# Fitting a nanobody to a Rothia DUF7710 domain

A binder at this site faces a mixed chemical problem. Aromatic rings, a loop bearing hydroxyl groups, and charged side chains lie close together, so it must cover oily surface while supplying partners for the polar groups it shields from water. The target is a DUF7710 domain-containing protein from Rothia, possibly just one domain of it, and the binder is a 117-residue nanobody.

Target sequence: MDELYIWVVQGSSASFPSAIFSSREKAVRWIEKYKISGILSKYPLDISIYDWAITQGLFKPKRDDQKTPGFIQSFSTVHIEDSQYVDGVEEG

Starting nanobody: QVQLAESGGGLVQPGGSLRLSCSASGGYFELYKMGWYRQAPGKQRELVASIGDITDPGTNYADSVKGRFTISRDNVEKRVYLEMNNLKPEDTAVYYCNARTPGGLYWGQGTQVTVSS

Predicted starting complex, target first:
């Protein structure tokens, strides 16, 4: 059985996400309602993006600097689906 | 935060070549998907080329530039490049460097490329 996913919204000027939804449809409805500008991202539940990428075979840490807390806490991957919104409208 | 600066634009004749460079500072550069976008007067900004992060370093190109443009990156120097060959008047635009992360999008100020005889 595959991992559960959640949708996270972080506004363009925000230092942190302000909303998390159980489905993309719920997230988009909220974004449209308030005309949010930001990034909508699909995250796997109960696993960090770093650990997820390793388990998916997308990343294997080789250098010591790829195993530091700073690198791990900042980890990102293009394999995490995301969409940009401007004033409630999805941008390309 | 991430800061991006483009260079290498200019005036060139049709058939000519240019190499754009984008320098990045801040953050963990190898974790960013990088791209070049362009915007001609009166037109919408469009993707020209992108190159993935360390987990998927593949490249992608707009159909209009395939075979003529090459995107590459140097994670040591924290730079992304766009090698543009066989330039056409239709390539005239401001070219923007972009870095994309789940936490945000970052843009440079742009560099002008003009192709005319």
């Amino acid at each position: 059985m595959d991992e559960l996913y959640i949708w996270v919204v972080q506004g363009s000027s925000a230092s942190f996400p302000s909303a998390i939804f159980s489905s993309r449809e719920k997230a988009v409805r909220w974004i449209e309602k308030y005309k949010i500008s930001g990034i909508l991202s699909k995250y796997p539940l109960d696993i960090s993006i770093y650990d997820w990428a390793i388990t998916q075979g997308l990343f294997k840490p080789k250098r010591d600097d790829q195993k530091t807390p700073g690198f791990i806490q900042s980890f990102s991957t293009v394999h995490i689906e995301d969409s940009q919104y401007v004033d409630g409208v999805e941008e390309g | 935060q991430v800061q991006l600066a483009e260079s290498g634009g200019g005036l060139v004749q049709p058939g000519g070549s240019l190499r754009l460079s984008c320098s990045a500072s801040g953050g963990y550069f190898e974790l960013y998907k990088m791209g070049w976008y362009r915007q001609a007067p009166g037109k919408q900004r469009e993707l020209v080329a992108s190159i993935g992060d360390i987990t998927d370093p593949g490249t992608n190109y707009a159909d209009s530039v395939k075979g003529r443009f090459t995107i590459s990156r140097d994670n040591v120097e924290k730079r992304v490049y766009l090698e543009m060959n066989n330039l056409k008047p239709e390539d005239t635009a401001v070219y923007y460097c972009n870095a994309r992360t789940p936490g945000g999008l970052y843009w440079g100020q742009g560099t002008q490329v003009t192709v005319s005889s």

Every structure and every effect on binding described here is predicted by computer, not measured. Numbering runs sequentially along each chain rather than by an antibody scheme, and CDR1 to CDR3 are the nanobody's binding loops. Each candidate makes a substitution in the running best, initially the starting nanobody, and is compared with it.

## CDR1 and CDR2 at the aromatic patch

What does T55→Y do in the binder's CDR2?

Result: The candidate ranks far lower. Threonine packs against target L58, F75 and T77 and hydrogen-bonds to T77. With tyrosine, no reliable binding pose emerges. Both have a hydroxyl, but tyrosine carries it beyond a large ring, which probably cannot fit the same space.

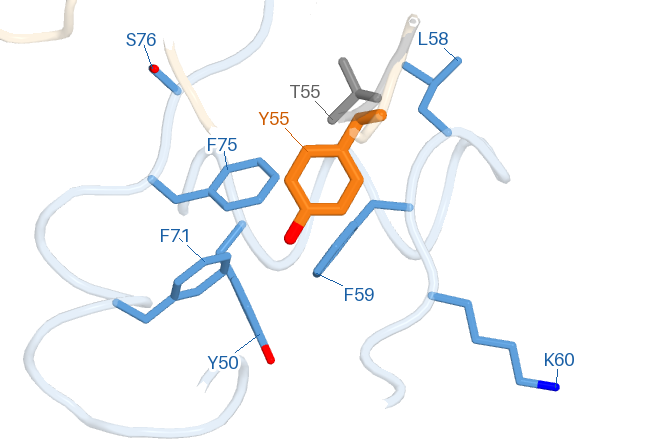
T55→Y, laid onto the earlier design's pose near target L58, F59 and F75, with the old side chain gray, the new one orange and target residues blue. These views use one predicted model apiece and draw its polar contacts as dashes; the description keeps to bonds found in a majority of the models.

How does L31→W, in CDR1, fare?

Result: The modelled interface deteriorates sharply. Leucine rests on target F71 and F75, and its backbone hydrogen-bonds to target S76. The tryptophan variant cannot be placed with confidence, suggesting that its ring system is too bulky here.

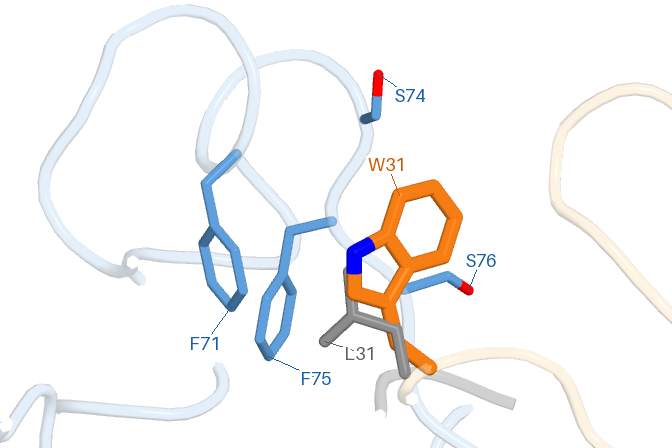
L31→W beside target F71, F75 and S76.

What about L31→G at the same position?

Result: This is predicted to be very harmful, and the pose is again uncertain. Glycine removes the side chain that covers target F71 and F75 and makes the loop more flexible. Taken with tryptophan, this points to a need for a medium-sized hydrophobic residue.

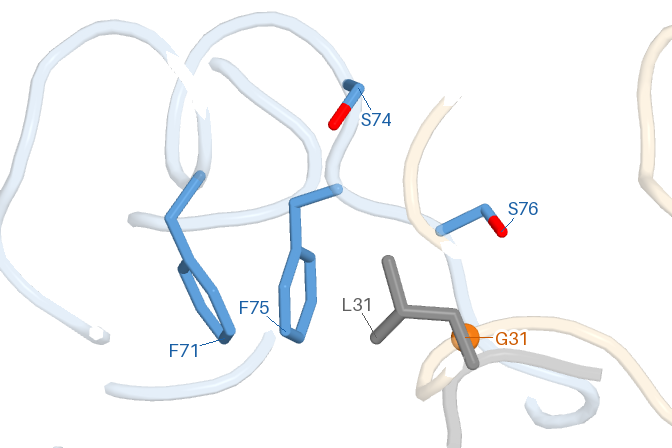
L31→G beside target F71, F75 and S76.

What follows from E30→Y, also in CDR1?

Result: It ranks far lower. Glutamate forms a salt bridge with target R63 and lies against target F71, whereas the tyrosine variant has no dependable pose. Losing the charge pair is a plausible cause, though added bulk may also matter.

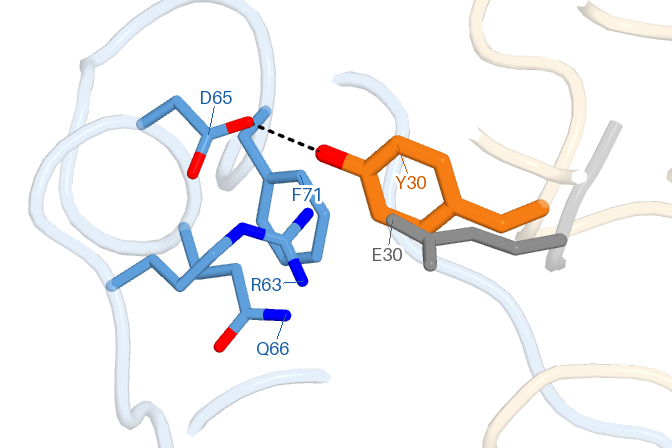
E30→Y near target R63, D65 and F71.

## CDR3 and CDR2 along the target's loop

How does P102→A affect the binder's CDR3?

Result: The candidate ranks higher, and A102 enters the running best. Proline packs on target S76, while alanine only grazes target Y43 and S76, so extra packing does not explain the gain. Removing proline's ring frees a backbone NH and may let the loop settle more comfortably.

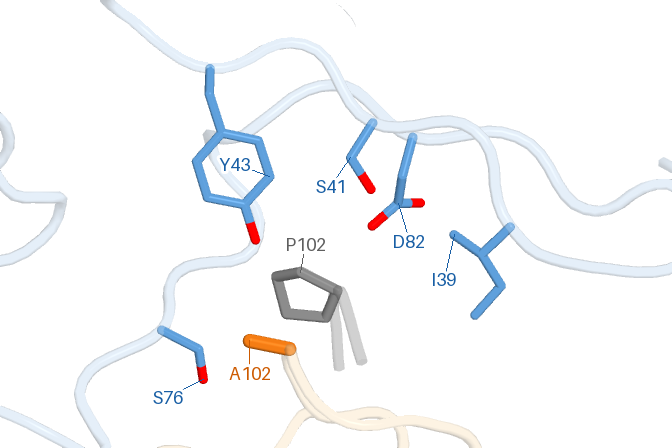
P102→A among target S41, Y43 and S76.

What happens with D53→S in CDR2?

Result: The modelled interface deteriorates severely. Aspartate lies against target T77 and V78 and hydrogen-bonds to the V78 backbone. Serine leaves the binder without a trustworthy pose, perhaps because its shorter, neutral side chain cannot reproduce that bond.

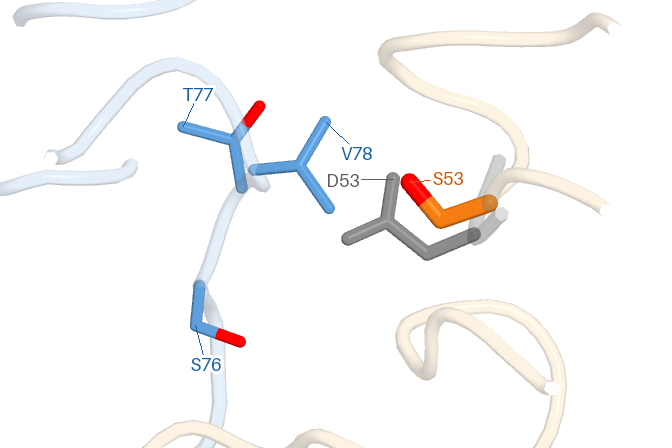
D53→S beside target S76, T77 and V78.

And next door, with I54→F?

Result: The modelled interface improves, and F54 is carried forward. Isoleucine touches only target F59, but phenylalanine also reaches target F71 and F75, probably filling out the aromatic cluster.

Other contacts shift too. Binder L31 gains packing on target S74 but loses its backbone bond to S76, and framework R45 pairs with target E91. Binder T55 leaves target L58, while binder E30 leaves target F71 and approaches the like-charged D65.

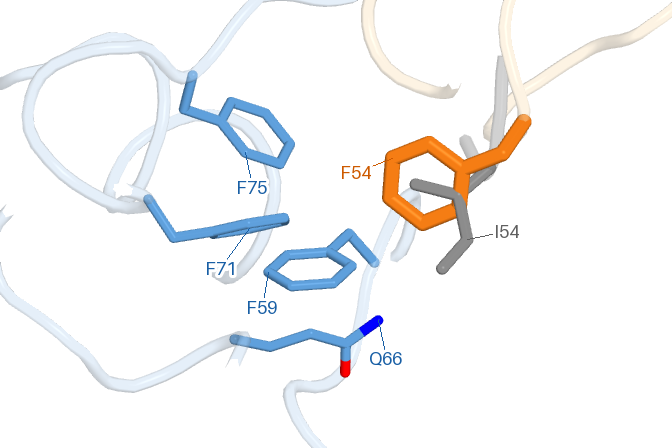
I54→F among target F59, F71 and F75.

Does A102→L change the standing of the design?

Result: It is predicted to be harmless, ranking about level, and alanine stays. In the running best, alanine now packs on target Y43 and makes backbone hydrogen bonds to target S41 and S76. Leucine adds packing on target I49, S76, I80 and D82 but lacks the S41 bond. There seems to be room for a larger side chain, with no net reward.

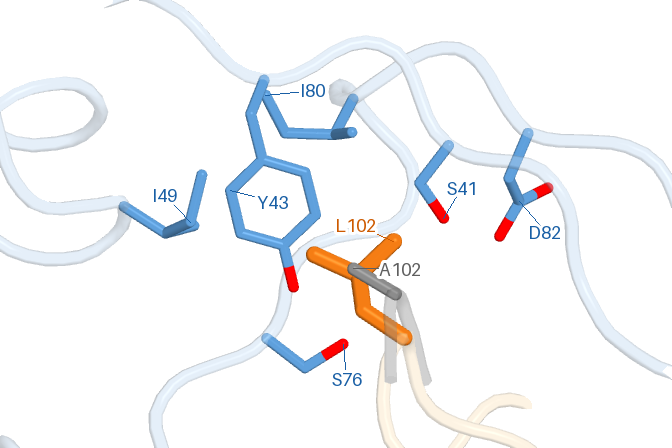
A102→L surrounded by target Y43, I49, S76, I80 and D82.

What is the effect of D56→G in CDR2?

Result: The ranking is essentially unchanged, and aspartate is retained. It packs on target H79, whereas glycine merely brushes target V78 and H79. Binder T55 gains a backbone hydrogen bond to H79, which may compensate, or the aspartate may simply contribute little.

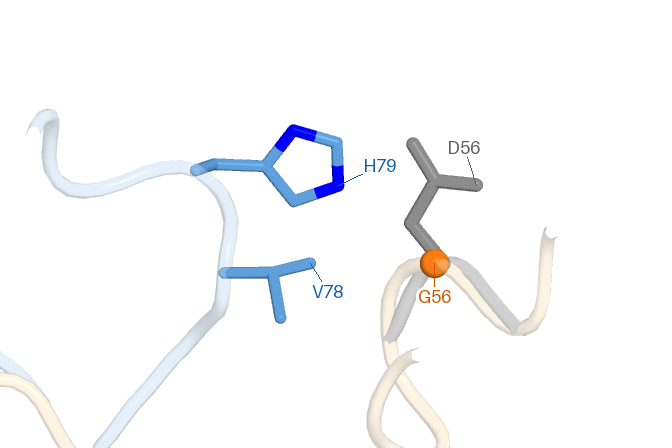
D56→G next to target V78 and H79.

Where does F54→L place the candidate?

Result: It ranks lower. Leucine keeps target F59 but, like the original isoleucine, misses target F71 and F75. Binder D56 picks up target V78, while binder L31 loses target S74 and binder R100 loses a hydrogen bond to target Q84. Hydrophobicity alone appears insufficient without the ring's reach.

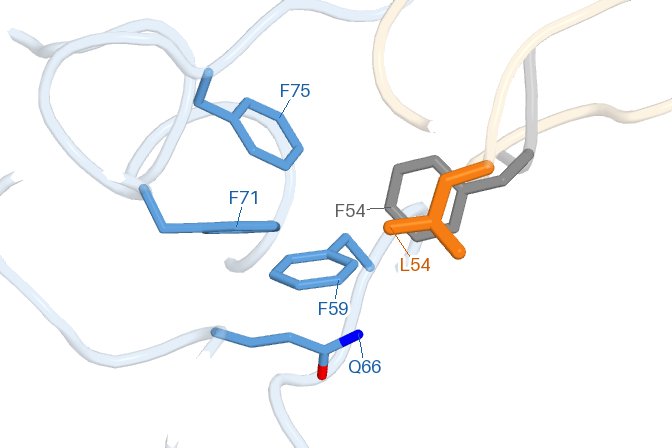
F54→L facing target F59, F71 and F75.

## Polar contacts of CDR3 and CDR2

How does the design respond to T101→Y in CDR3?

Result: The substitution is predicted to be very harmful. Tyrosine keeps threonine's packing on target S76 and adds a hydrogen bond to the target S74 backbone. However, contacts vanish between binder L31 and target S74, binder R45 and target E91, and binder A102 and target S41. The ring may gain its bond by displacing the surrounding interface.

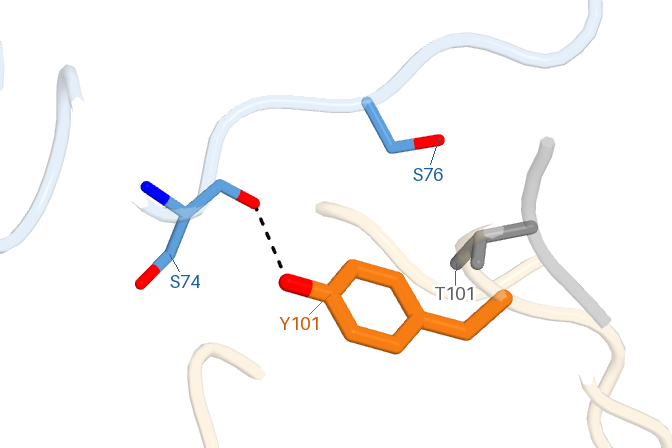
T101→Y beside target S74 and S76.

What does R100→Y do at the neighbouring position?

Result: The candidate ranks far lower. Arginine packs on target I39, forms a salt bridge with target D82 and hydrogen-bonds to target Q84. Tyrosine keeps I39 and both touches and hydrogen-bonds to D82, but loses the Q84 bond. A neutral hydroxyl is probably a poor replacement for a positive charge beside this acid.

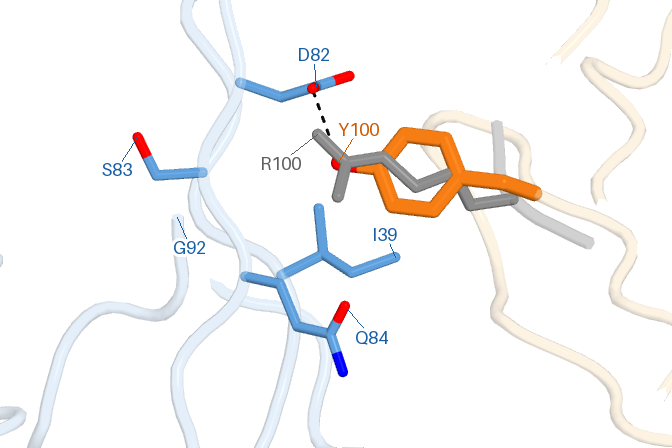
R100→Y near target I39, D82 and Q84.

How does D53→E compare in CDR2?

Result: The modelled interface deteriorates greatly. Glutamate preserves aspartate's charge, its packing on target T77 and V78, and its bond to the V78 backbone. Nearby, binder T55 stops packing on T77 and binder D56 gains V78. These small shifts hardly explain the drop, but with serine they suggest that aspartate's exact length matters.

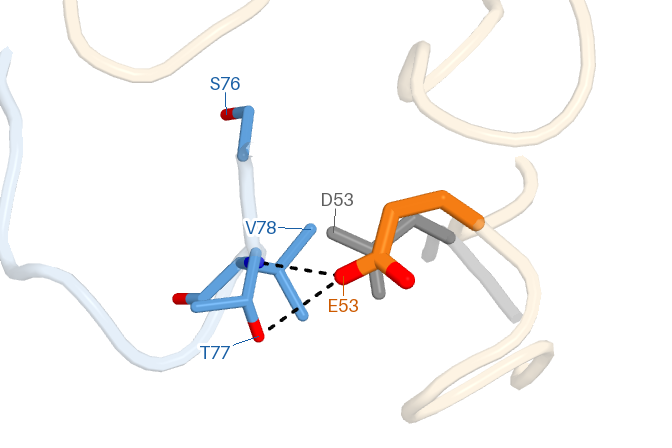
D53→E alongside target S76, T77 and V78.

What comes of T101→N in CDR3?

Result: It is predicted to be helpful, and N101 joins the running best. Asparagine packs on target S76 just as threonine does. Elsewhere, binder N98 gains a hydrogen bond to target Q84, while binder A102 loses its backbone bond to target S41. The benefit may be indirect, with a compact polar residue adjusting the loop's shape.

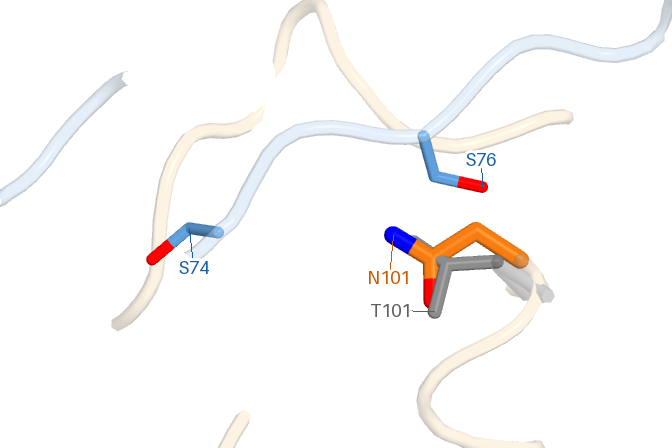
T101→N beside target S74 and S76.

With N101 in place, how does R100→Y fare?

Result: It ranks lower, though less steeply than before. Both side chains pack on target I39 and Q84, but tyrosine lacks arginine's salt bridge to target D82 and hydrogen bond to Q84. The same polar contacts disappear in both backgrounds, supporting their importance.

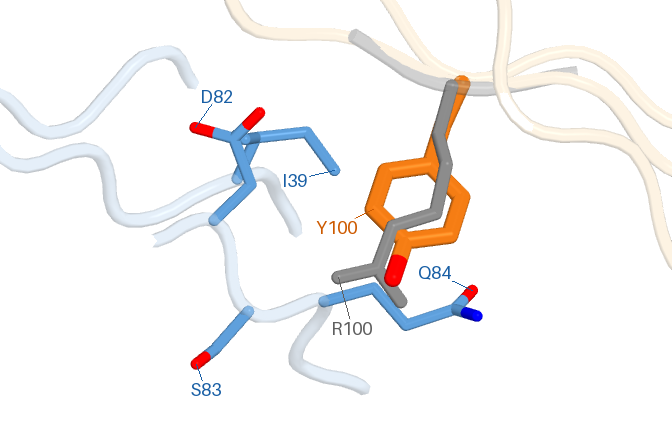
R100→Y facing target I39, D82 and Q84.

## Packing around target S76 and T77

What is the outcome of T55→M in CDR2?

Result: The candidate ranks far lower. Threonine now touches and hydrogen-bonds to target T77. Methionine spreads across target L58, F59, F75 and T77 but cannot make that bond. Binder R100 gains a salt bridge to target E81 and binder A102 reaches target I80, yet binder L31, Y37 and R45 lose contacts with target S74, Q84 and E91, respectively. As with tyrosine, a short hydroxyl-bearing residue seems to fit better than a larger one.

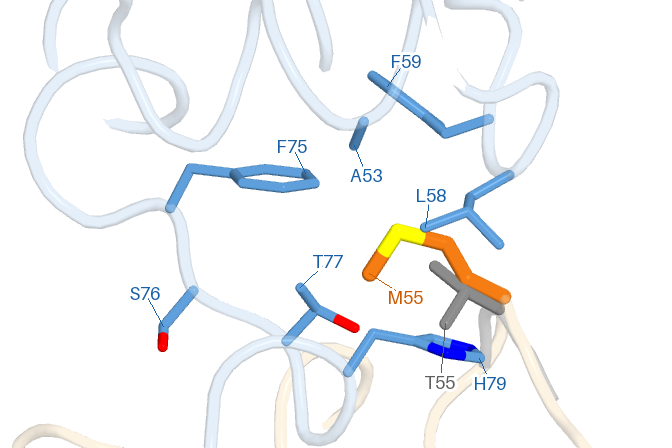
T55→M among target L58, F59, F75 and T77.

How does G103→N play out in CDR3?

Result: It is predicted to be strongly harmful. Glycine skims target Q10, and asparagine adds only a glancing touch on target Y43. Binder A102 regains its backbone bond to target S41, but binder Y37 and N98 lose their hydrogen bonds to target Q84. The loop may need a backbone shape that glycine adopts most easily.

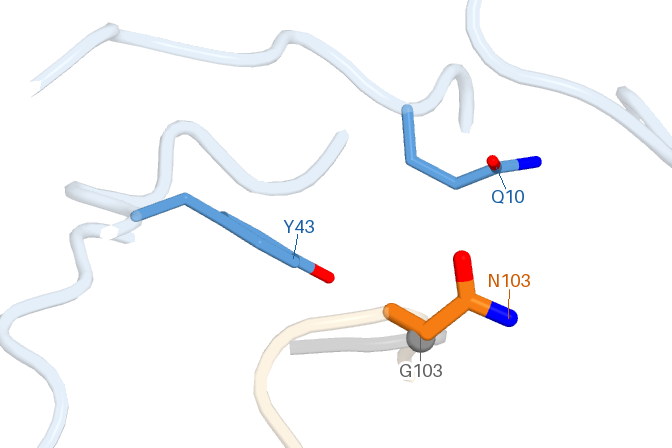
G103→N near target Q10 and Y43.

What about N101→L in the same loop?

Result: The modelled interface deteriorates markedly. Leucine, similar in size but nonpolar, still packs on target S76. Binder D56 gains target V78 and binder G103 makes a backbone bond to target Q10. However, binder R45 loses target E91, and binder N98 and R100 lose their bond and packing, respectively, with target Q84. Across the residues tried here, small and polar appears to suit best.

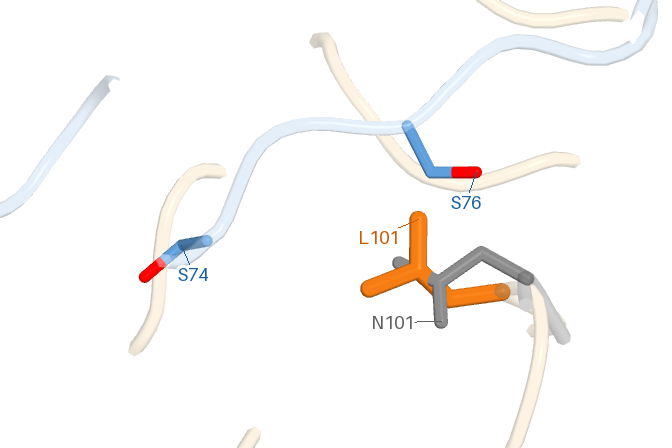
N101→L beside target S74 and S76.

How does A102→G rank?

Result: It ranks lower. Alanine packs on target Y43 and has a backbone bond to target S76. Glycine only grazes these and their neighbours, and binder N98 loses its bond to target Q84. Since leucine is tolerated and proline is less favorable, this position may want some side chain on a backbone that is neither locked nor too loose.

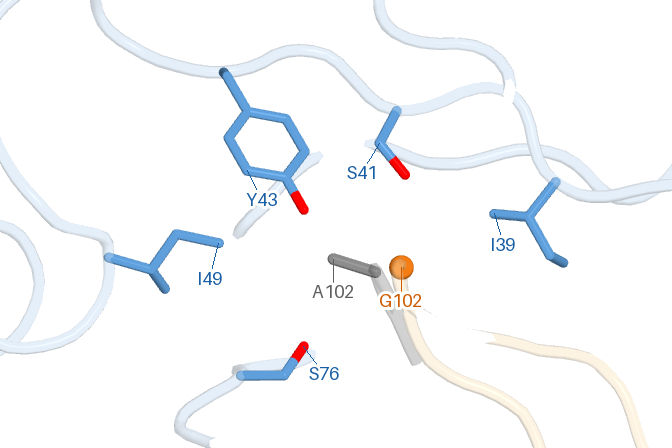
A102→G among target I39, S41, Y43 and S76.

## What this target asks of a binder

The overall best carries I54→F + T101→N + P102→A. It ranks far higher than the starting nanobody, and its interface is predicted with confidence.

Final nanobody: QVQLAESGGGLVQPGGSLRLSCSASGGYFELYKMGWYRQAPGKQRELVASIGDFTDPGTNYADSVKGRFTISRDNVEKRVYLEMNNLKPEDTAVYYCNARNAGGLYWGQGTQVTVSS

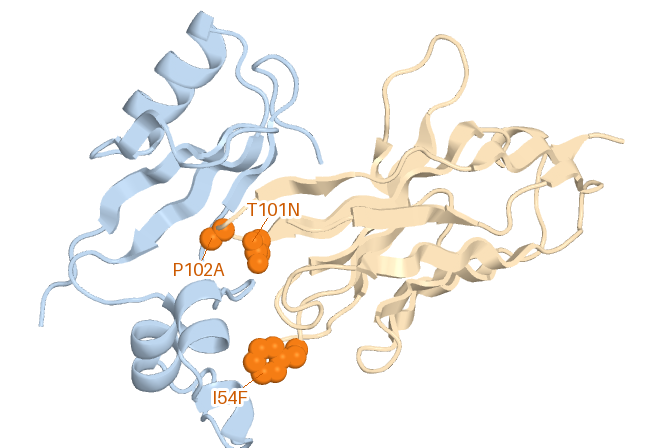
The whole final complex, with the target pale blue, the binder pale orange and the side chains that differ from the start shown as orange spheres.

At the target's aromatic patch of F59, F71 and F75, the predictions favor phenylalanine at binder position 54 and a medium-sized hydrophobic leucine at 31. Binder Y28 also covers target F71, although no candidate tests it.

Around that patch, they favor precisely sized polar partners: binder D53 for the target V78 backbone, binder T55 for target T77, and binder E30 and R100 for the opposite charges of target R63 and D82. In CDR3 they prefer a small polar residue at 101, ideally asparagine, with alanine or leucine at 102 and glycine at 103. Binder position 56 appears more forgiving.

The predictions discourage extra bulk at binder positions 31, 55 and 101, glycine at 31 or 102, replacing D53, and trading salt bridges for tyrosine. Several lower-ranking candidates gain a local contact while losing those to target Q84 or E91, so added packing is worth seeking only where the surrounding polar network survives.